Interviewer: The target is a pentapeptide repeat protein from Synechococcus sp., with the sequence: MKEQHSWQSGTNPMNYSTEQTSVEELSKEIREHTGERVVLEGADLGEAKLSNTDLSNANLREADLGIADLTFANLREADLRGANLFGADLRGADLGGADLRGADLVGADLTFADLTFADLRGADLCLADVFGARNLTHEQLTEALLCNTVLPTGISLDPNRDCEG

The starting nanobody, numbered sequentially, is: QVQLQESGGGLVQSGGSLRLSCAASRNISELHQMGWYRQAPGNQRELVASITRGGNAQYVDSVKGRFTISRDIAENTVYLQMNSLNPEDTAVYYCKGTELLRRNYEEYWGKGTQVTVSS

Predicted complex (target, then binder):
Amino acid sequence: MKEQHSWQSGTNPMNYSTEQTSVEELSKEIREHTGERVVLEGADLGEAKLSNTDLSNANLREADLGIADLTFANLREADLRGANLFGADLRGADLGGADLRGADLVGADLTFADLTFADLRGADLCLADVFGARNLTHEQLTEALLCNTVLPTGISLDPNRDCEG
Amino acid sequence: QVQLQESGGGLVQSGGSLRLSCAASRNISELHQMGWYRQAPGNQRELVASITRGGNAQYVDSVKGRFTISRDIAENTVYLQMNSLNPEDTAVYYCKGTELLRRNYEEYWGKGTQVTVSS
């Protein structure tokens, strides 16, 4: 179920990847919202300015958040399965318990993000910067993709384990 | 397109130091990641060190504590300071740059510089 222009209803989604003004309007609605689960499945939020926003428990399945500013966003327990986070700025974001299965995190900045119990199976972390990420374990990265990945101190995996494929 | 040119290789005695430089034809702050790879005869090219746009570095275990990657944005240059060299560090060292393009990335390679460590 895809949602755009409404964080609480099943309106027919529109493609906002080429409409800067529309992304800004949806971002404003998100920033003005409090206390309720936001439904943004398939939403076009590319380049969105969502720093410090509350997206906890949000349904962001397959949303486009490419190169979005999510610094210090609350994404705790958010559903990000299959989301595009290519080049997204997630510095200091709270991703505790987030479902990132199959997410595209290529080139994402996850420095100092909280990844406690995040599900990274099938997530693409190629070129991602995970320096200083909190509570990330070796086991969480077993089924992620690693190529040119900057890993936290204490993780002894090969940062180029998956560069061929 | 980005052109990368390495310099600073050469012959050095075991225990010695070298500093490799990699000059880029474009502003390196626009490249998502830069790094150094090496290839010894008969081996595959392997990562040595990389540095992100944010300045965060990654090293393979064999060079931790001995090698330092750094960059100078004003000079458009990435460096590899190699200390406590041993003969197993002998290889051609390549500079690599990575640029994000929409939903993919491109890799740029220098031509390499030879580092030879004699016993």
């Amino acid at each position: 179920m895809k949602e755009q222009h409404s964080w609480q209803s099943g309106t027919n989604p529109m493609n906002y990847s080429t409409e800067q003004t529309s992304v800004e309007e949806l971002s404003k609605e998100i920033r003005e919202h409090t206390g309720e689960r936001v439904v943004l499945e398939g939403a076009d939020l590319g380049e969105a300015k969502l720093s410090n926003t509350d997206l906890s428990n949000a349904n962001l399945r397959e949303a486009d958040l490419g190169i979005a500013d999510l610094t210090f966003a609350n994404l705790r327990e958010a559903d990000l399965r299959g989301a595009n986070l290519f080049g997204a700025d997630l510095r200091g974001a709270d991703l505790g318990g987030a479902d990132l299965r199959g997410a595209d995190l290529v080139g994402a900045d996850l420095t100092f993000a909280d990844l406690t119990f995040a599900d990274l199976r099938g997530a693409d972390l190629c070129l991602a910067d995970v320096f200083g990420a909190r509570n990330l374990t070796h086991e969480q990265l077993t089924e992620a993709l690693l190529c040119n990945t900057v890993l936290p101190t204490g993780i002894s995996l090969d940062p180029n384990r998956d560069c061929e494929g | 397109q980005v052109q990368l040119q390495e310099s600073g290789g050469g012959l050095v005695q075991s225990g010695g130091s070298l500093r490799l430089s990699c000059a880029a034809s474009r502003n390196i702050s626009e490249l998502h990641q830069m790094g150094w790879y090496r290839q010894a005869p008969g081996n595959q090219r392997e990562l040595v060190a990389s540095i992100t746009r944010g300045g965060n570095a990654q090293y393979v275990d064999s060079v931790k504590g001995r090698f330092t990657i750094s960059r100078d944005i004003a000079e458009n240059t990435v460096y590899l300071q190699m200390n406590s060299l041993n003969p197993e560090d002998t290889a051609v060292y390549y500079c690599k740059g990575t640029e994000l393009l929409r939903r993919n990335y491109e890799e740029y390679w220098g031509k390499g510089t030879q580092v030879t460590v004699s016993s």

Designer: Every structure and binding outcome here is a computer prediction, not a measurement.

Interviewer: I'm curious whether Q58R, in CDR2, leaves the target bound more firmly than the starting design does.

Designer: No, it's predicted to bind less firmly. Q58 rests against target V150 and P159, while the arginine candidate has no reliable docked position. A longer, charged side chain may suit that nonpolar patch poorly.

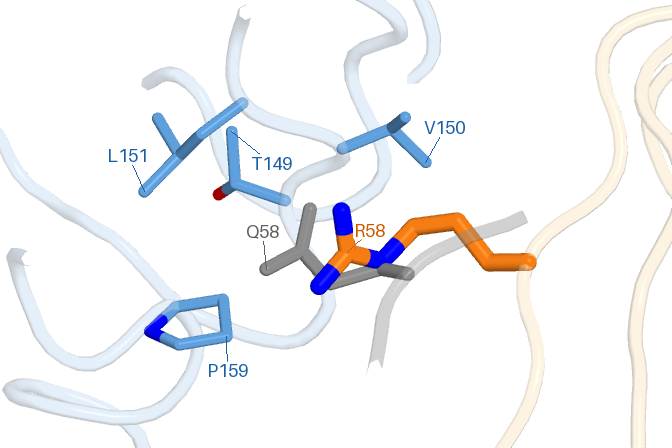
Q58R near target V150 and P159, with the old side chain gray, the new one orange and target residues blue. Dashes in these pictures mark polar contacts in a single prediction; the description keeps to bonds found in a majority of the models.

Interviewer: Is T52N/Q58Y, both in CDR2, likely to gain or lose affinity?

Designer: It's predicted to lose affinity. T52 hydrogen-bonds to target D129 and sits against both that residue and V150. With it and Q58 replaced, the binder can't be placed with confidence, and I can't separate the two effects.

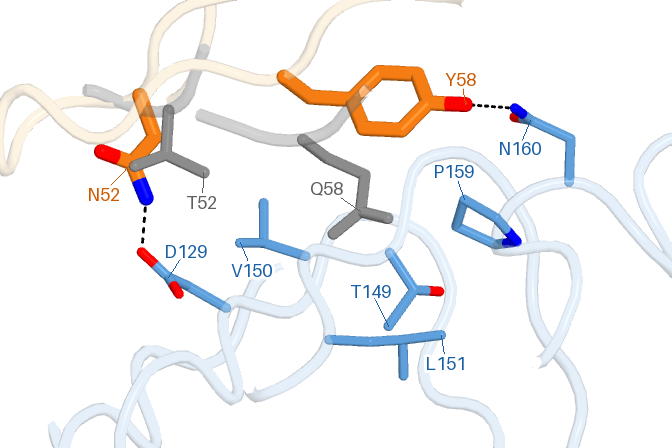
T52N/Q58Y with target D129, V150 and P159.

Interviewer: Is T52I/Y105F likely to strengthen binding?

Designer: No, the prediction is weaker binding. Isoleucine lacks the hydroxyl that T52 offers target D129, while Y105, in CDR3, has no consistent contact to lose at this stage. That points toward position 52, but the mutations come together and the docking is uncertain.

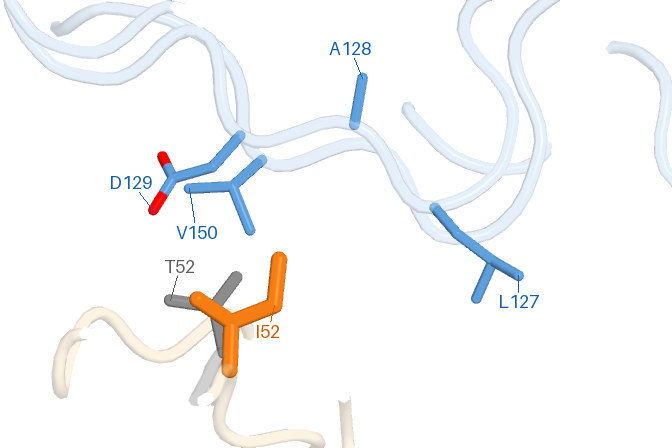
T52I beside target D129 and V150.

Interviewer: Should G54R/T98I go into affinity maturation?

Designer: Yes, it greatly boosts predicted binding and becomes the best design so far. In CDR2, G54 makes no lasting contact, whereas arginine forms salt bridges with target D89 and D109. It also lies against target R91, a like charge that the acids may offset. In CDR3, T98 only grazes target L127, while the more hydrophobic isoleucine packs against it.

Binder Q33 and S50 also gain hydrogen bonds to target N148, and Q58 gains one to target N160. This candidate alone can't divide the credit.

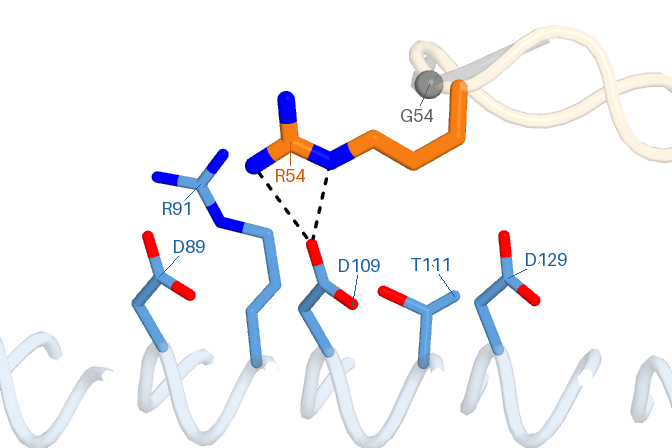
G54R with target D89, R91 and D109.

Interviewer: With those carried forward, does R103Y in CDR3 hold the target more firmly?

Designer: No, far less firmly in the prediction. R103 forms a salt bridge with target D64, which neutral tyrosine can't reproduce. Losing it could explain the drop, though this candidate yields no dependable complex to inspect.

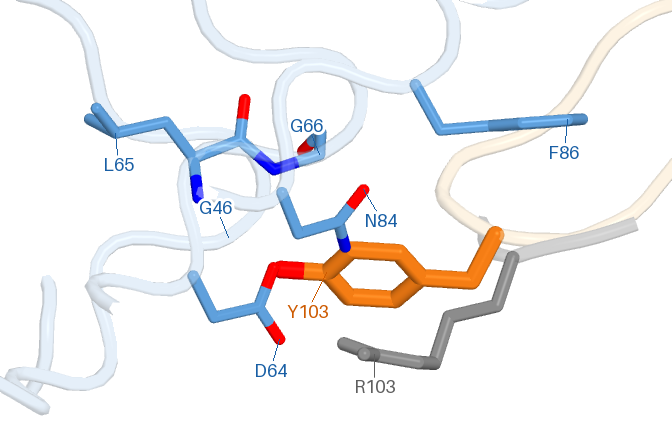
R103Y laid onto the earlier design's pose, near target D64 and F86.

Interviewer: Would you expect R54T to gain or lose affinity?

Designer: I'd expect a large loss. Threonine hydrogen-bonds to target D129 but gives up the salt bridges to D89 and D109. Binder H32, L100 and R102 pick up contacts, while Q58 loses its hold on target V150 and N160. Since I98 is still present, this suggests the arginine matters in its own right.

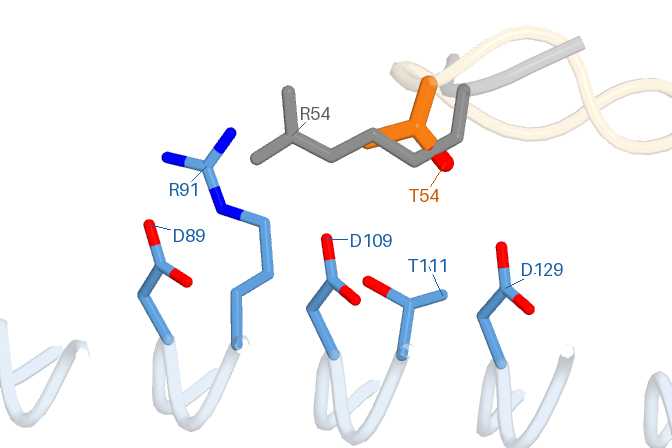
R54T with target D89, D109 and D129.

Interviewer: Is T52Y likely to tighten binding?

Designer: No, it's predicted to weaken it sharply, with no trustworthy binding arrangement. Tyrosine keeps a hydroxyl, but at the end of a large ring. It probably can't take threonine's close position against target D129.

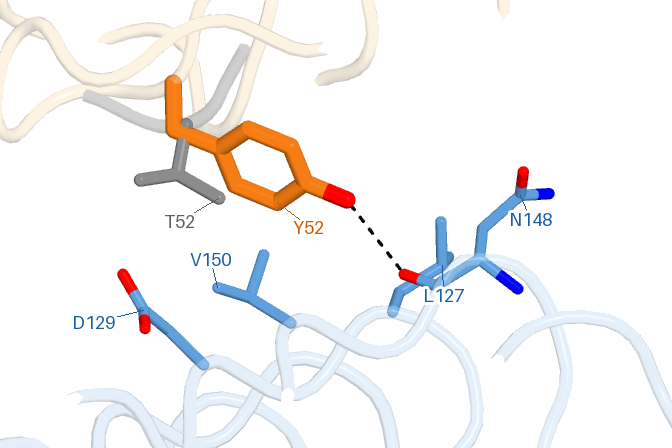
T52Y with target L127, D129 and V150.

Interviewer: Does Q33M, in CDR1, belong in the maturation round?

Designer: Yes, it improves predicted binding and is now the best design so far. Q33 hydrogen-bonds to target N148, whereas methionine lies against both N148 and L127. A flexible, nonpolar chain covering that leucine seems worth more than the hydrogen bond.

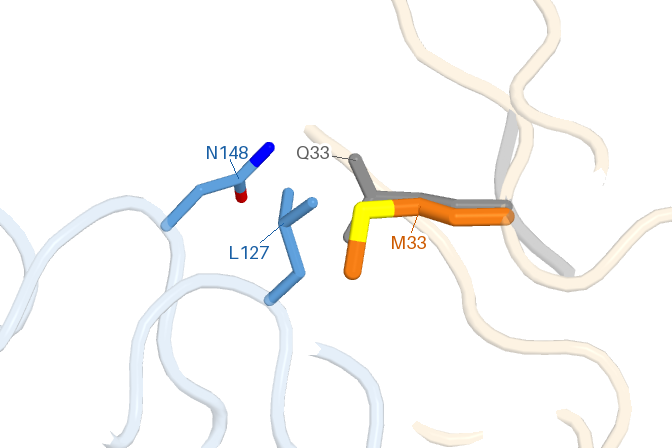
Q33M beside target L127 and N148.

Interviewer: Keeping M33, does T52N on its own give a firmer hold?

Designer: No, the modelled hold is much weaker. Asparagine still hydrogen-bonds to target D129 but no longer packs against it. Binder M33 and S50 lose contacts with target N148, and R54 loses its bridge to target D89. Alongside the isoleucine and tyrosine candidates, this suggests the site needs threonine's compact shape as well as its hydrogen bond.

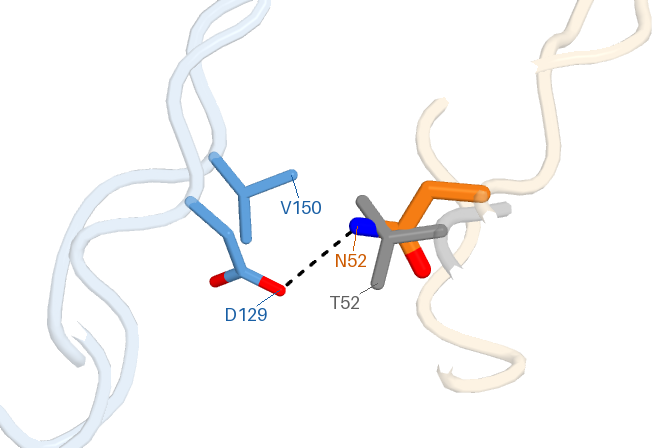
T52N with target D129 and V150.

Interviewer: How do you assess L100H, in CDR3: affinity gained or lost?

Designer: Lost, by a wide predicted margin. L100 nestles against target F86 and G107, where an aromatic ring and exposed backbone offer a surface for a greasy side chain. Histidine is flatter and more polar, which may spoil the fit, but its placement is too uncertain to tell.

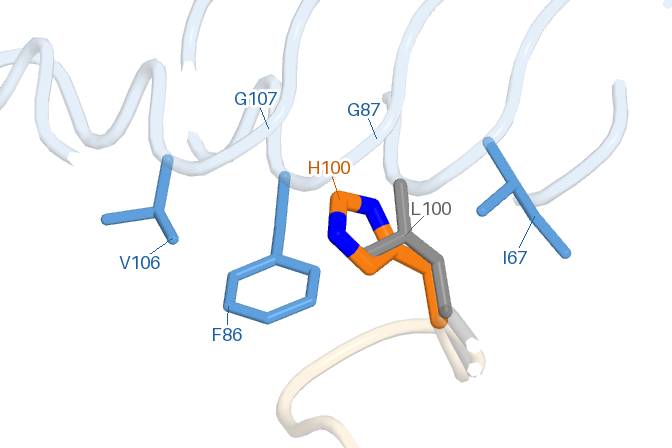
L100H near target F86 and G107.

Interviewer: Could A57I, in CDR2, strengthen binding?

Designer: No, computed binding is far weaker. Alanine just brushes target V150, and isoleucine makes no sustained contact. Binder Q58 gains packing on target P159, while S50 loses its hydrogen bond to target N148. Those small shifts don't explain so large a drop.

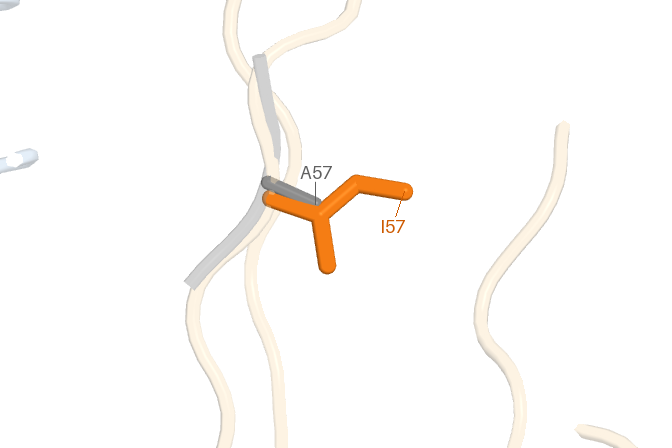
A57I, with no target residue close enough to be drawn.

Interviewer: Should S50L, also in CDR2, go forward?

Designer: Yes, predicted binding improves, making it the best design so far. Serine's hydrogen bond to target N148 gives way to leucine packing against N148 and V150. Binder L47 gains contact with target N160, T52 with target V150, and Q58 trades a hydrogen bond to target N148 for one to the L151 backbone.

Binder M33 loses contact with N148, and R102 loses a salt bridge to target D44. I infer that better filling of the space beside the valine outweighs those losses.

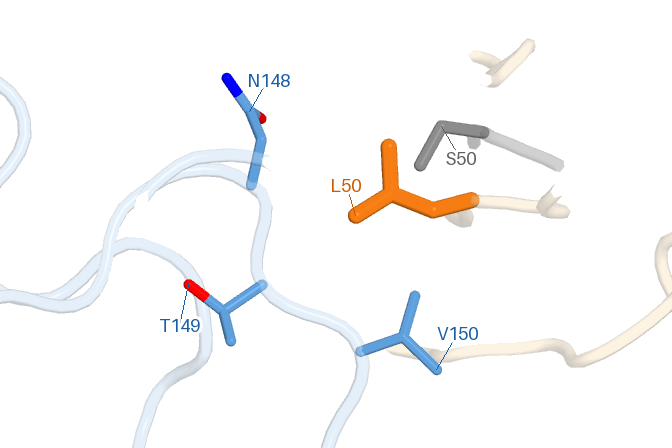
S50L beside target N148 and V150.

Interviewer: With L50 in place, does Q58N bind the target more firmly?

Designer: No, much less firmly, by the prediction. Asparagine keeps the amide but is one carbon shorter. It still touches target V150, but hydrogen-bonds to the backbone of T149 instead of L151 and loses P159. Binder L50 and N56 also lose packing on target V150 and D129, respectively. Given the arginine candidate too, glutamine's particular reach seems to matter.

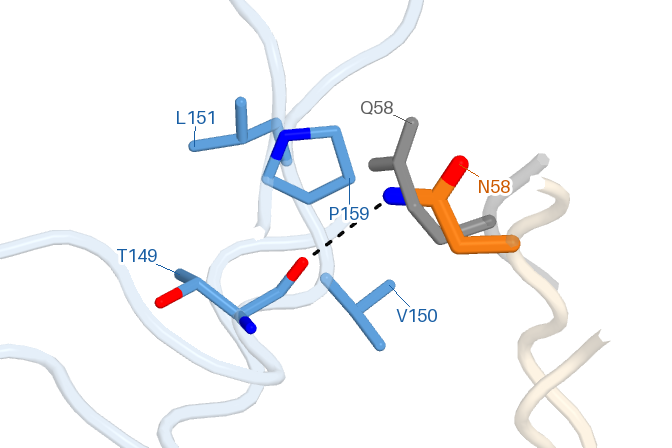
Q58N with target T149, V150, L151 and P159.

Interviewer: Is R54N more likely to gain affinity or lose it?

Designer: The prediction is a loss. Asparagine hydrogen-bonds to target D109 and D129, and binder R102 gains contact with target G46, but the salt bridges disappear. As with threonine, a short, neutral side chain seems a poor substitute for a long, positive one that reaches both D89 and D109.

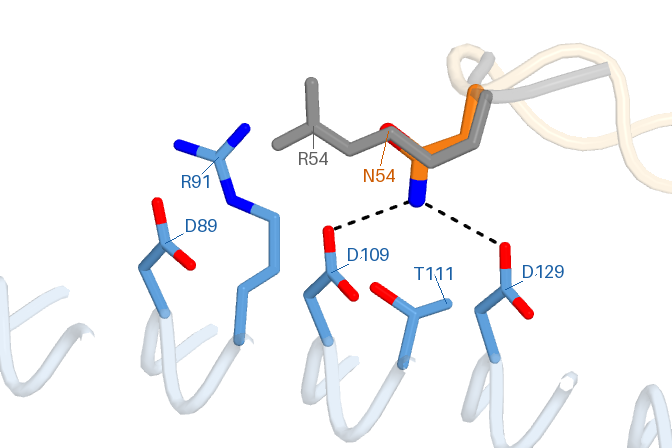
R54N with target D89, D109 and D129.

Interviewer: Is H32N/Q58N likely to improve binding?

Designer: No, it's expected to weaken it greatly. In CDR1, H32 sits against target G107 and hydrogen-bonds to the L127 backbone, while asparagine only skims G107. N58 makes just glancing contacts, and binder L50 leaves target V150. Binder R54 adds packing on target D109, and R102 switches its salt bridge from target E47 to D44. Q58N alone already fares badly, so the cost of H32N is unclear.

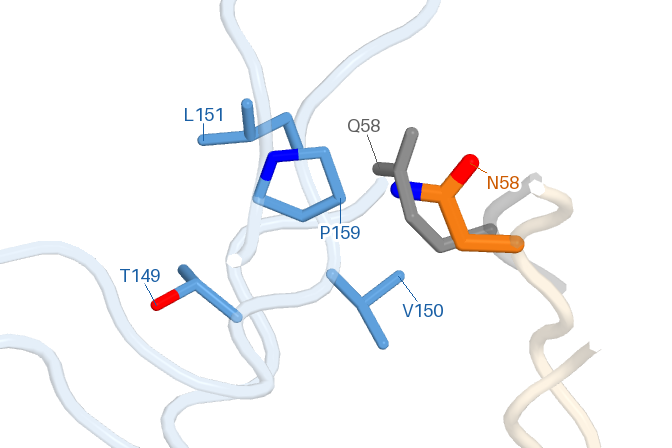
Q58N with target V150, L151 and P159.

Interviewer: Would you take N56Q/R103P into maturation?

Designer: No, it severely undermines predicted binding. In CDR2, N56 hydrogen-bonds to target D129 and packs against D129 and F131, but the longer glutamine keeps only F131. By now R103 merely grazes target F86, as does proline, though proline could constrain the loop. Binder R102 gains contact with target G66 and I67, while L50 loses target V150. Either mutation could be responsible.

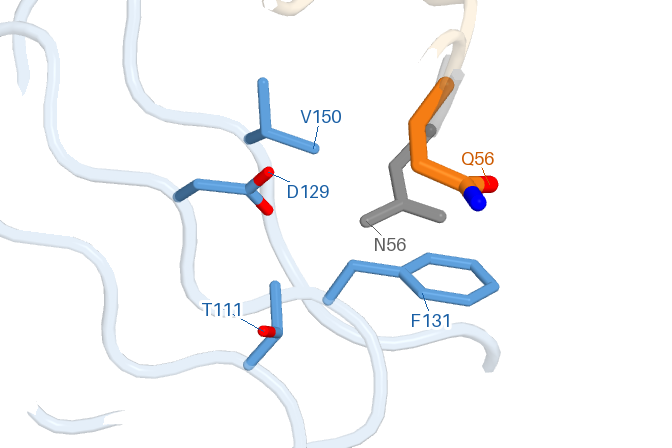
N56Q beside target D129 and F131.

Interviewer: Does I98L/R102N, both in CDR3, leave the target more firmly bound?

Designer: No, the computed binding is far weaker. Leucine packs against target L127 just as isoleucine does, but asparagine replaces R102's salt bridge to target E47 with faint contact at E47 and I67. The lost charge is the more visible explanation, although neither mutation is tested alone.

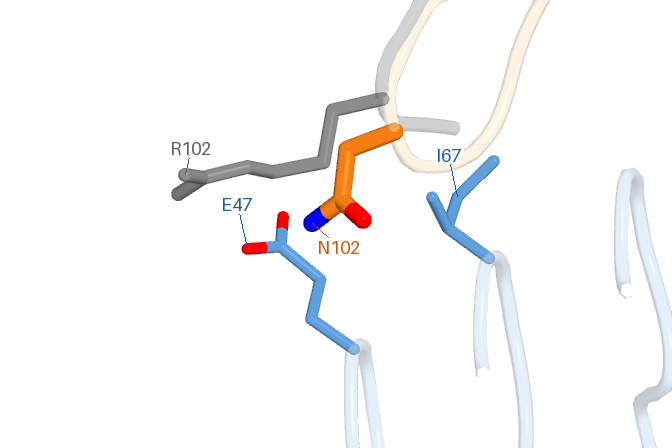
R102N near target E47 and I67.

Interviewer: Which design comes out best overall?

Designer: The one carrying Q33M/S50L/G54R/T98I, with a confidently modelled interface and far stronger predicted binding than the start. Its sequence is: QVQLQESGGGLVQSGGSLRLSCAASRNISELHMMGWYRQAPGNQRELVALITRRGNAQYVDSVKGRFTISRDIAENTVYLQMNSLNPEDTAVYYCKGIELLRRNYEEYWGKGTQVTVSS

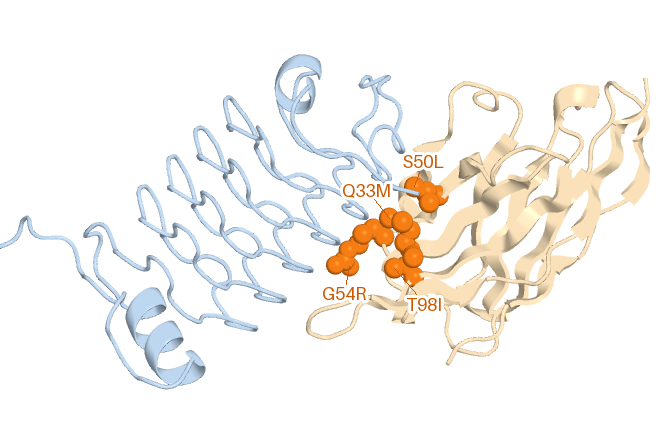
The whole final complex, with the target pale blue, the binder pale orange and side chains that differ from the start as orange spheres.

Interviewer: What does this target want from a binder?

Designer: The predictions favor nonpolar side chains over its hydrophobic patches: binder M33 and I98 on target L127, L50 on target N148 and V150, and L100 on target F86 and G107. At 33 and 50, packing wins over a hydrogen bond. They also favor positive charge facing the target's acids, most clearly binder R54 at D89 and D109, and more tentatively R102 at E47.

Polar contacts seem to need the right size: binder T52 at target D129, Q58 reaching the target's L151 backbone, and, less certainly, N56 at D129 and H32 at the L127 backbone. Framework Y37 hydrogen-bonds to target N148, framework L47 lies on target P159 and N160, and Y105 covers target V106 and L127, though none is tested alone.

The predictions argue against replacing binder T52 or Q58, even with similar polar residues, and against short neutral side chains at 54, isoleucine at 57, histidine at 100 and tyrosine at 103.